Mutating a nanobody against fructose-6-phosphate aldolase

The target was fructose-6-phosphate aldolase from Bacteroidota, possibly a single domain of it: MYIIKVKGKAKIPDYIQLRDDNFVLIAYFRADRPLKNLDKYGLEGKEEALQEVINQLPFGKIQALDI

The starting nanobody, numbered sequentially rather than by an antibody scheme: EVQLLESGGGEVQPGGSLRLSCAASGFTISNYILSWYRQAPGKQREWVSTIDIPGSTLYAESVKGRFTISRDNAKNTLYLQMSSLRAEDTAVYYCAAEEIKFDYDDDEAIVGRTYWGQGTLVTVKP

In silico complex, binder last:
């Protein structure tokens, strides 16, 4: 699974993309909102770990998500 | 019927340039996250570049500074301008469109289907 933070424009906020091992998009959510509904991505109970990854992630970097 | 059709592939010398096109029909590209992927012989498909719905662009490290993704919403067409081409860029290039449905009540986005083109071959001569 991969994570990318995408910089927003104008009134559009920054977004997070989660992508599978085949680089298919599986999640698209605002970077500035509380994490929710993580069970559908297999990340239930990992809200704090994921938030820390998002906080430190540079825009446009493809990063393996190992949490 | 949703279709994506790539064109513009061909043979080039190292250091050359090509512009790939991906014509979309059956949907409006402005509501989709659009990407280019490539697959070299004997290798797994790899992500190349993405332009998201607001128009922000992302590039794989291997192509950053050499490739430019763009779109023309009036022509319903996605582009990849490739320059400073190298032998390692030889691959079949695919466009993809990822549907996003916004839930305006919660500001959550729902990821829909991914649509794929047939591919266009780019060969960079040794």
């Amino acid at each position: 699974m991969y994570i990318i933070k995408v910089k927003g424009k104008a009134k559009i906020p920054d977004y997070i993309q989660l992508r599978d091992d085949n680089f298919v998009l599986i999640a698209y959510f605002r970077a500035d909102r509380p994490l929710k509904n993580l069970d559908k991505y297999g990340l239930e109970g990992k809200e704090e770990a994921l938030q820390e990854v998002i906080n430190q992630l540079p825009f446009g970097k493809i990063q393996a998500l190992d949490i | 019927e949703v279709q994506l059709l790539e064109s513009g592939g061909g043979e080039v010398q190292p250091g050359g340039s090509l512009r790939l096109s991906c014509a979309a029909s059956g949907f409006t590209i402005s509501n989709y996250i659009l990407s280019w992927y490539r697959q070299a012989p004997g290798k797994q498909r790899e992500w190349v570049s993405t332009i998201d719905i607001p128009g922000s662009t992302l590039y794989a490290e291997s192509v950053k500074g050499r490739f430019t993704i763009s779109r023309d919403n009036a022509k319903n067409t996605l582009y990849l301008q490739m320059s400073s081409l190298r032998a390692e860029d030889t691959a079949v290039y695919y466009c993809a469109a990822e549907e996003i449905k916004f839930d305006y009540d919660d500001d959550e986005a729902i990821v829909g289907r991914t649509y794929w083109g047939q591919g266009t071959l780019v060969t960079v001569k040794p």

All structures and outcomes described here are computed predictions, with no binding experiment behind them.

The first mutant combined L58→E in the binder's CDR2 with A109→Y in CDR3. L58 had rested against the target's I4, V6 and G60, and A109 against its Y28. The pair ranked lower than the starting design, which remained the running best. E58 kept I4 and G60 but lost V6, Y109 met target Y15 instead of Y28, and the backbone of binder D106 gained a hydrogen bond to target K36. A charge beside hydrophobic side chains may have been costly, though neither mutation was tested alone.

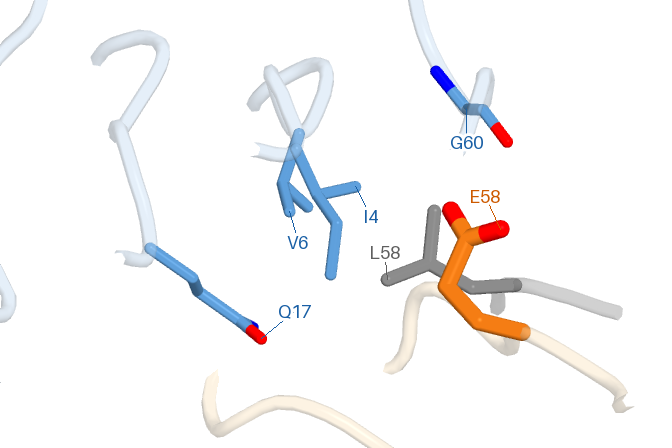
L58→E beside target I4, V6, Q17 and G60, with the old side chain gray, the new one orange and target residues blue. Only one of the repeated predictions is pictured each time, with dashes for its possible hydrogen bonds; only those that persist from model to model count as bonds in the text.

Next, D107→G removed a CDR3 side chain that had formed a salt bridge with target R33. Predicted affinity increased, and the mutant became the running best. G107 made a backbone-to-backbone hydrogen bond with target R30. Binder D52, P54 and E108 picked up contacts with target V6, K9 and F29, respectively, while binder L58 lost V6. Glycine's flexibility probably let the loop settle in a way that outweighed the lost salt bridge.

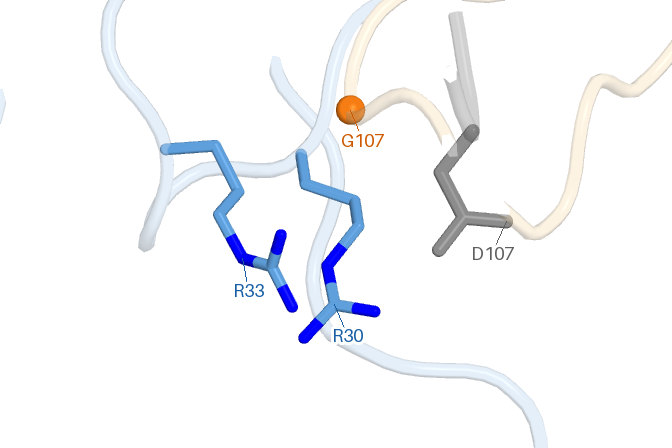
D107→G with target R30 and R33.

In CDR1, I33→V shortened a side chain that lay against target Y28. The result was a predicted loss, so isoleucine stayed. V33 touched both L25 and Y28 of the target, but binder F102 lost its contacts with target Y15 and Y28, and the bond between binder G107 and target R30 disappeared. The larger residue may have helped to position CDR3.

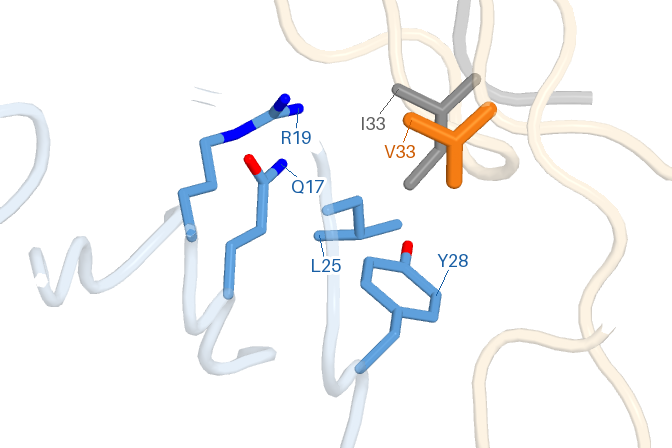
I33→V among target Q17, R19, L25 and Y28.

E98→L and G107→E came together in CDR3. E98 had formed a salt bridge with target R19, and had both touched target L25 and hydrogen-bonded to its backbone; G107 had bonded to the backbone of target R30. By the model, this mutant was less likely to bind, and it was dropped. L98 retained only the packing against L25, while E107 exchanged the R30 bond for packing and a salt bridge with target R33. Contacts with target K9 and L35 also went. Either mutation could have been responsible, since each removed a polar interaction.

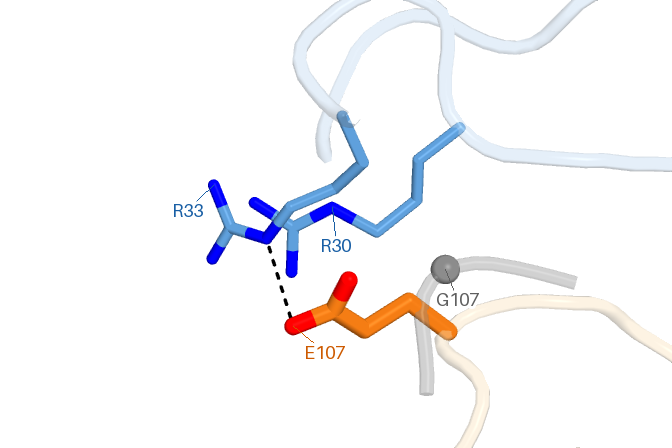
G107→E with target R30 and R33.

The following mutant paired D52→Q in CDR2 with E108→D in CDR3. D52 had touched target V6 and Y28, hydrogen-bonding to the latter, while E108 had lain against target F29 and L35 and bonded to Y41. A large predicted gain followed, and both mutations were carried forward. Q52 kept V6 and formed a hydrogen bond with target Q17, and D108 made a salt bridge with target K36. Binder P54 traded target K9 for V6, and binder L58 added target F23 and I62, although binder S56 and G107 lost their hydrogen bonds to the target backbone. Glutamine's longer, neutral side chain plausibly suited this site better, but this mutant alone could not divide the credit.

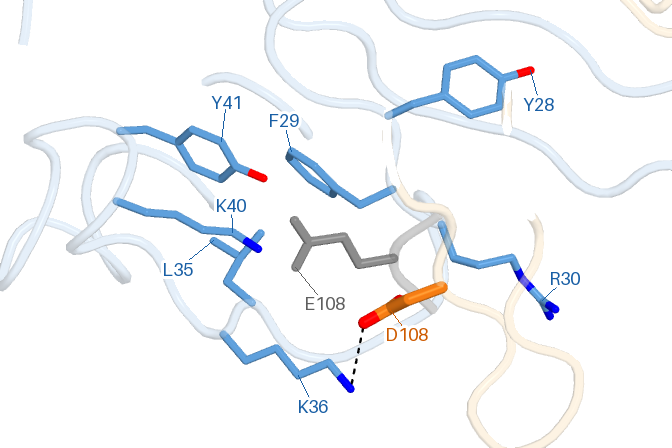
E108→D near target residues including F29, L35, K36 and Y41.

S30→R in CDR1 was then combined with P54→L in CDR2. S30 had made no lasting contact with the target, whereas P54 had touched its V6 and G8. The mutant ranked higher and took over as the running best. L54 spread across target G8, K9 and I12, and R30 found no stable partner. Leucine's fit against this target loop was the likelier explanation, though the two mutations were never separated.

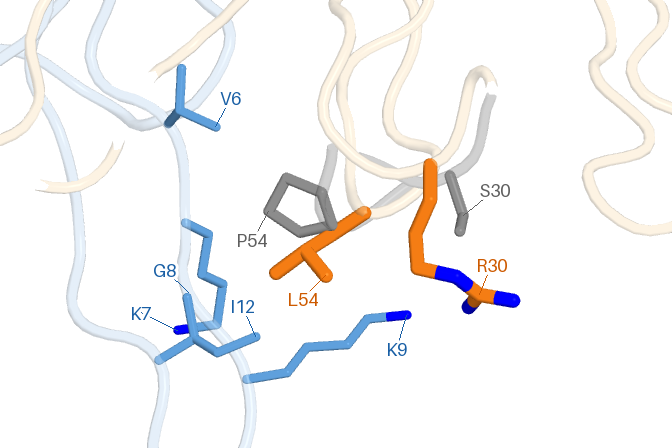
P54→L and S30→R, with target V6, K7, G8, K9 and I12.

Q52→D put the original aspartate in place of the binder glutamine that touched target V6 and bonded to Q17. Predicted affinity decreased sharply, and Q52 was retained. D52 only grazed those two residues. This single mutation isolated the value of glutamine: aspartate was probably too short to reach well, and its charge may have been unwelcome beside valine.

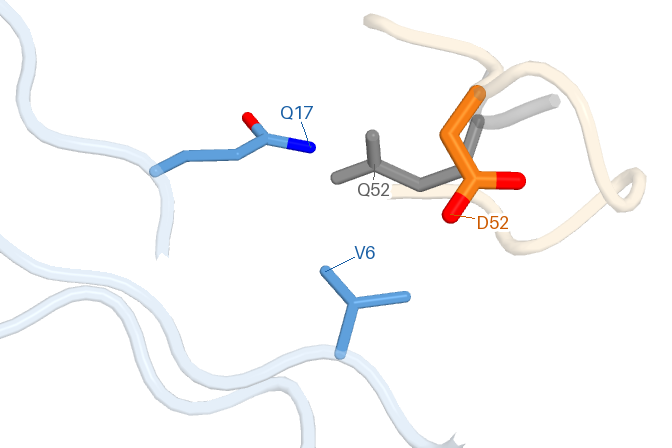
Q52→D with target V6 and Q17.

Y59→V replaced a CDR2 tyrosine that only brushed target I62. The ranking was essentially unchanged, and the running best kept Y59. V59 had no consistent contact with the target, suggesting that this position contributed little to the interface.

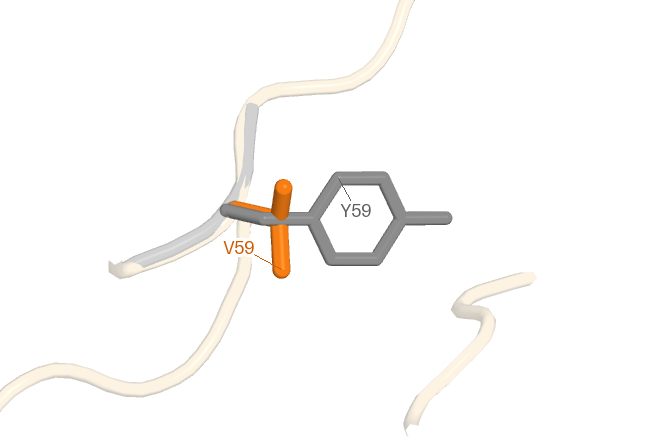
Y59→V, with no target residue near enough to be drawn.

With E98→M, the binder exchanged the glutamate that paired with target R19 and bonded to the backbone of L25. The mutant ranked far lower and was set aside. Methionine still lay against L25 but made neither polar interaction. Hydrophobic contact alone apparently could not replace a carboxylate that engaged both a positive charge and the backbone.

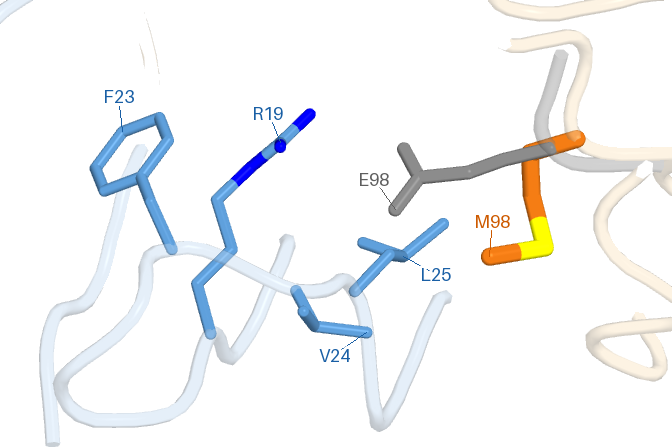
E98→M beside target R19, F23, V24 and L25.

Q52→D was tried again, now with K101→I in CDR3. Q52 had engaged target V6 and Q17, while K101 had no regular partner on the target. The predicted loss was large, and neither mutation was kept. D52 again scarcely reached its neighbors, and I101 made no lasting contact. The aspartate seemed sufficient to explain the result, given its effect alone.

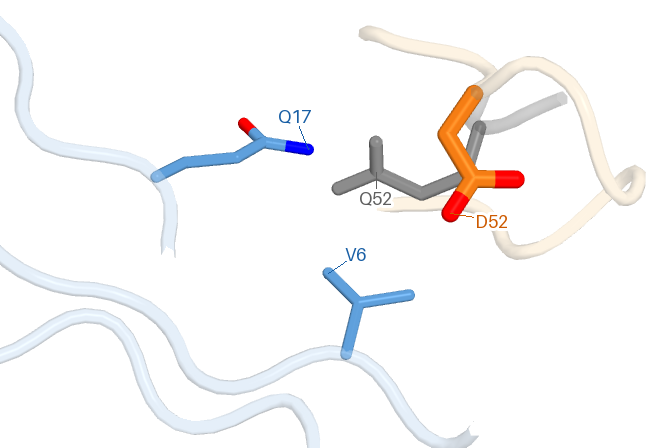
Q52→D next to target V6 and Q17.

Two CDR2 mutations, T50→V and L54→D, followed. T50 had lightly touched target R19 and F23, and L54 had covered target G8, K9 and I12. The model made this mutant far less likely to bind, leaving the running best in place. V50 remained as marginal as threonine, but D54 only skimmed target V6, K7 and K9. Binder Q52 also lost target V6, and binder L58 lost target F23. The contacts pointed to lost packing at position 54, although a cost from V50 could not be excluded.

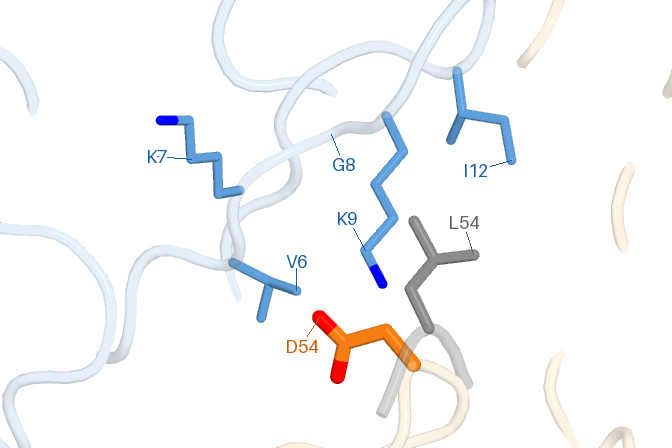
L54→D with target V6, K7, G8, K9 and I12.

Q52→L and E98→L placed leucines where the binder had contacted target V6 and Q17, and target R19 and L25, respectively. Predicted affinity fell steeply, and the pair was discarded. The model could not place this binder reliably, so there were no new contacts to interpret. Leucine side chains cannot form hydrogen bonds or salt bridges, which may have left both sites unanchored.

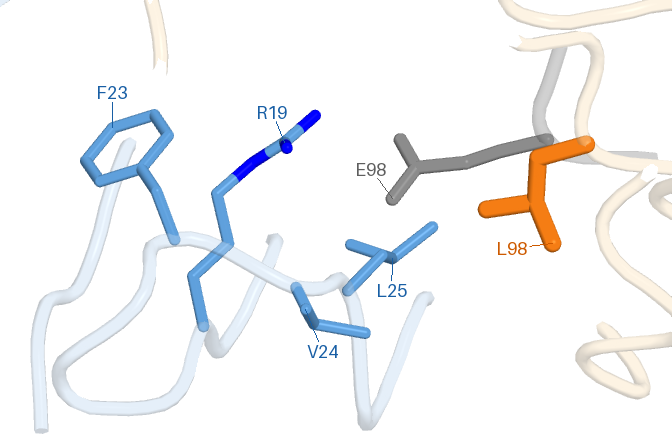
E98→L with target R19, F23, V24 and L25.

L58→Y introduced an aromatic ring where the binder's leucine had nestled among target I4, F23, G60 and I62. It ranked lower and was not adopted. Tyrosine kept the other contacts but lost F23, perhaps because a long, flat side chain fitted this hydrophobic patch less well than a branched one.

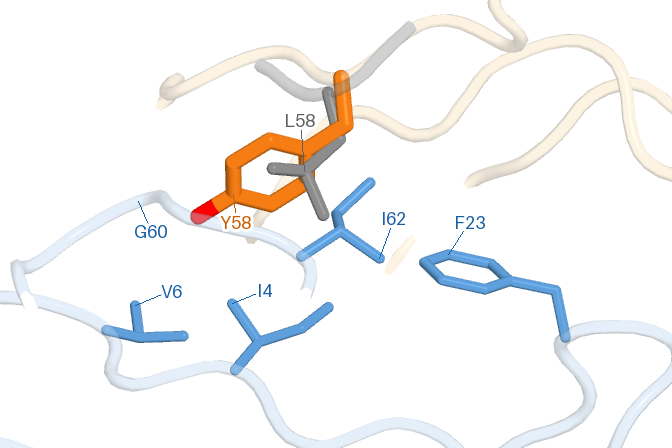
L58→Y among target I4, V6, F23, G60 and I62.

L54→R and L58→H altered two CDR2 leucines, the first lying on target G8, K9 and I12 and the second on target I4, F23, G60 and I62. Predicted affinity decreased, so both leucines stayed. R54 still touched K9 and I12 but brought its positive charge close to that of K9. H58 held only G60, adding a hydrogen bond to its backbone. Charge repulsion and reduced hydrophobic contact were both plausible causes.

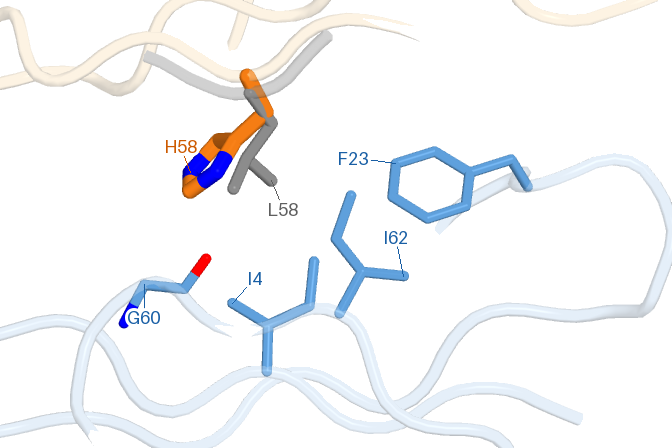
L58→H beside target I4, F23, G60 and I62.

Another mutant joined L54→W with D108→Y. Binder L54 had rested on target G8, K9 and I12, while D108, despite its earlier salt bridge, now only grazed target R30, R33 and K36. The outcome was a predicted loss, and the running best stood. W54 touched K9 and I12 and bonded to K9 through its backbone, but lost G8. Y108 lay against target F29 and K36 and bonded to the K36 backbone. Neighboring CDR3 residues gained packing on K36 and backbone bonds to target Y28 and R30, whereas binder I33 lost Y28 and binder D106 lost its bond to R33. With so much gained, the contacts did not readily explain the result.

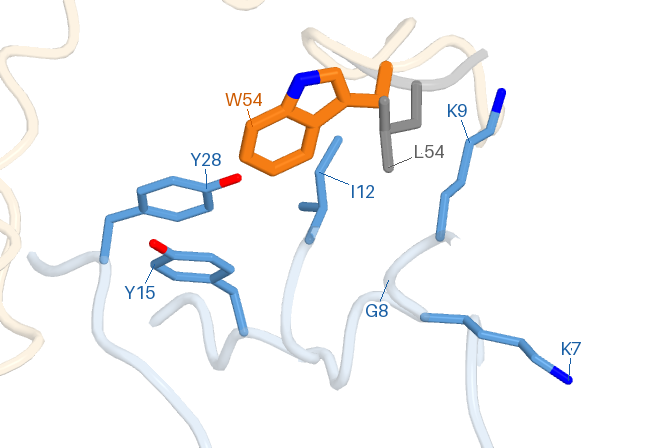
L54→W near target K7, G8, K9, I12, Y15 and Y28.

Q52→A and I53→L changed adjacent CDR2 residues. Q52 had contacted target V6 and Q17, and I53 had just brushed target Y28. This mutant ranked much lower and was dropped. A52 hardly reached V6 or Q17, L53 stayed peripheral, and binder L58 lost target F23. As with aspartate, a short side chain at position 52 was the probable cause, though alanine was not tested alone.

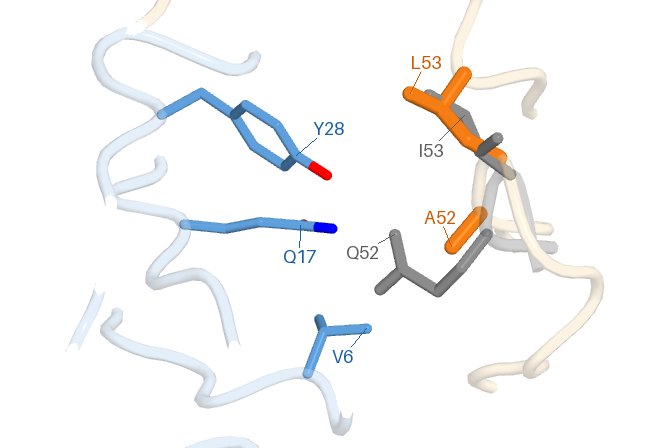
Q52→A and I53→L with target V6, Q17 and Y28.

L54→H was paired with I100→V in CDR3. L54 had contacted target G8, K9 and I12, and I100 had leaned on target Y28. By the model, binding became less likely, and neither mutation was carried forward. H54 kept K9 and I12 and made a backbone hydrogen bond to K9, while V100 still touched Y28. Like every other replacement for L54, histidine lost G8, which may have mattered, but each of those replacements came with a second mutation.

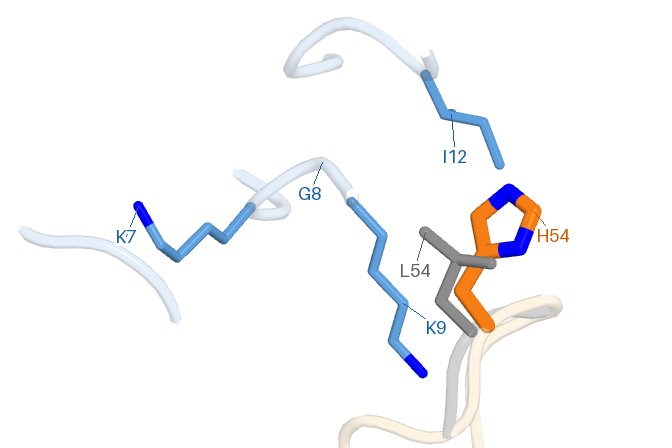
L54→H with target K7, G8, K9 and I12.

The best design overall carried S30→R, D52→Q, P54→L, D107→G and E108→D. It ranked far higher than the starting nanobody, and its interface was predicted with confidence.

Its sequence: EVQLLESGGGEVQPGGSLRLSCAASGFTIRNYILSWYRQAPGKQREWVSTIQILGSTLYAESVKGRFTISRDNAKNTLYLQMSSLRAEDTAVYYCAAEEIKFDYDDGDAIVGRTYWGQGTLVTVKP

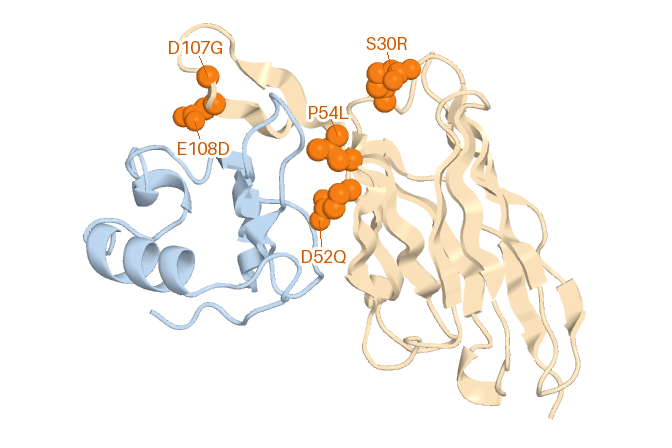
The final complex, with the target pale blue, the binder pale orange and the side chains that differ from the start as orange spheres.

Against this target, the predictions favored two polar anchors on the binder: glutamate at 98, to engage target R19 and the L25 backbone, and glutamine at 52, to reach target Q17 while resting on V6. Around them they favored leucine at 54 against target G8, K9 and I12, leucine at 58 on target I4, F23, G60 and I62, and isoleucine at 33 against target Y28. Binder I100, A109 and V111 also gathered around Y28, and the framework residues Y37 and W47, which were never varied, held target F23. Glycine was preferred at binder position 107, while position 59 seemed to matter little.

The predictions argued most strongly against hydrophobic replacements for binder E98 and short side chains at 52. They also disfavored valine at 33 and, mostly on the evidence of paired mutations, charged or aromatic residues at 54 and 58.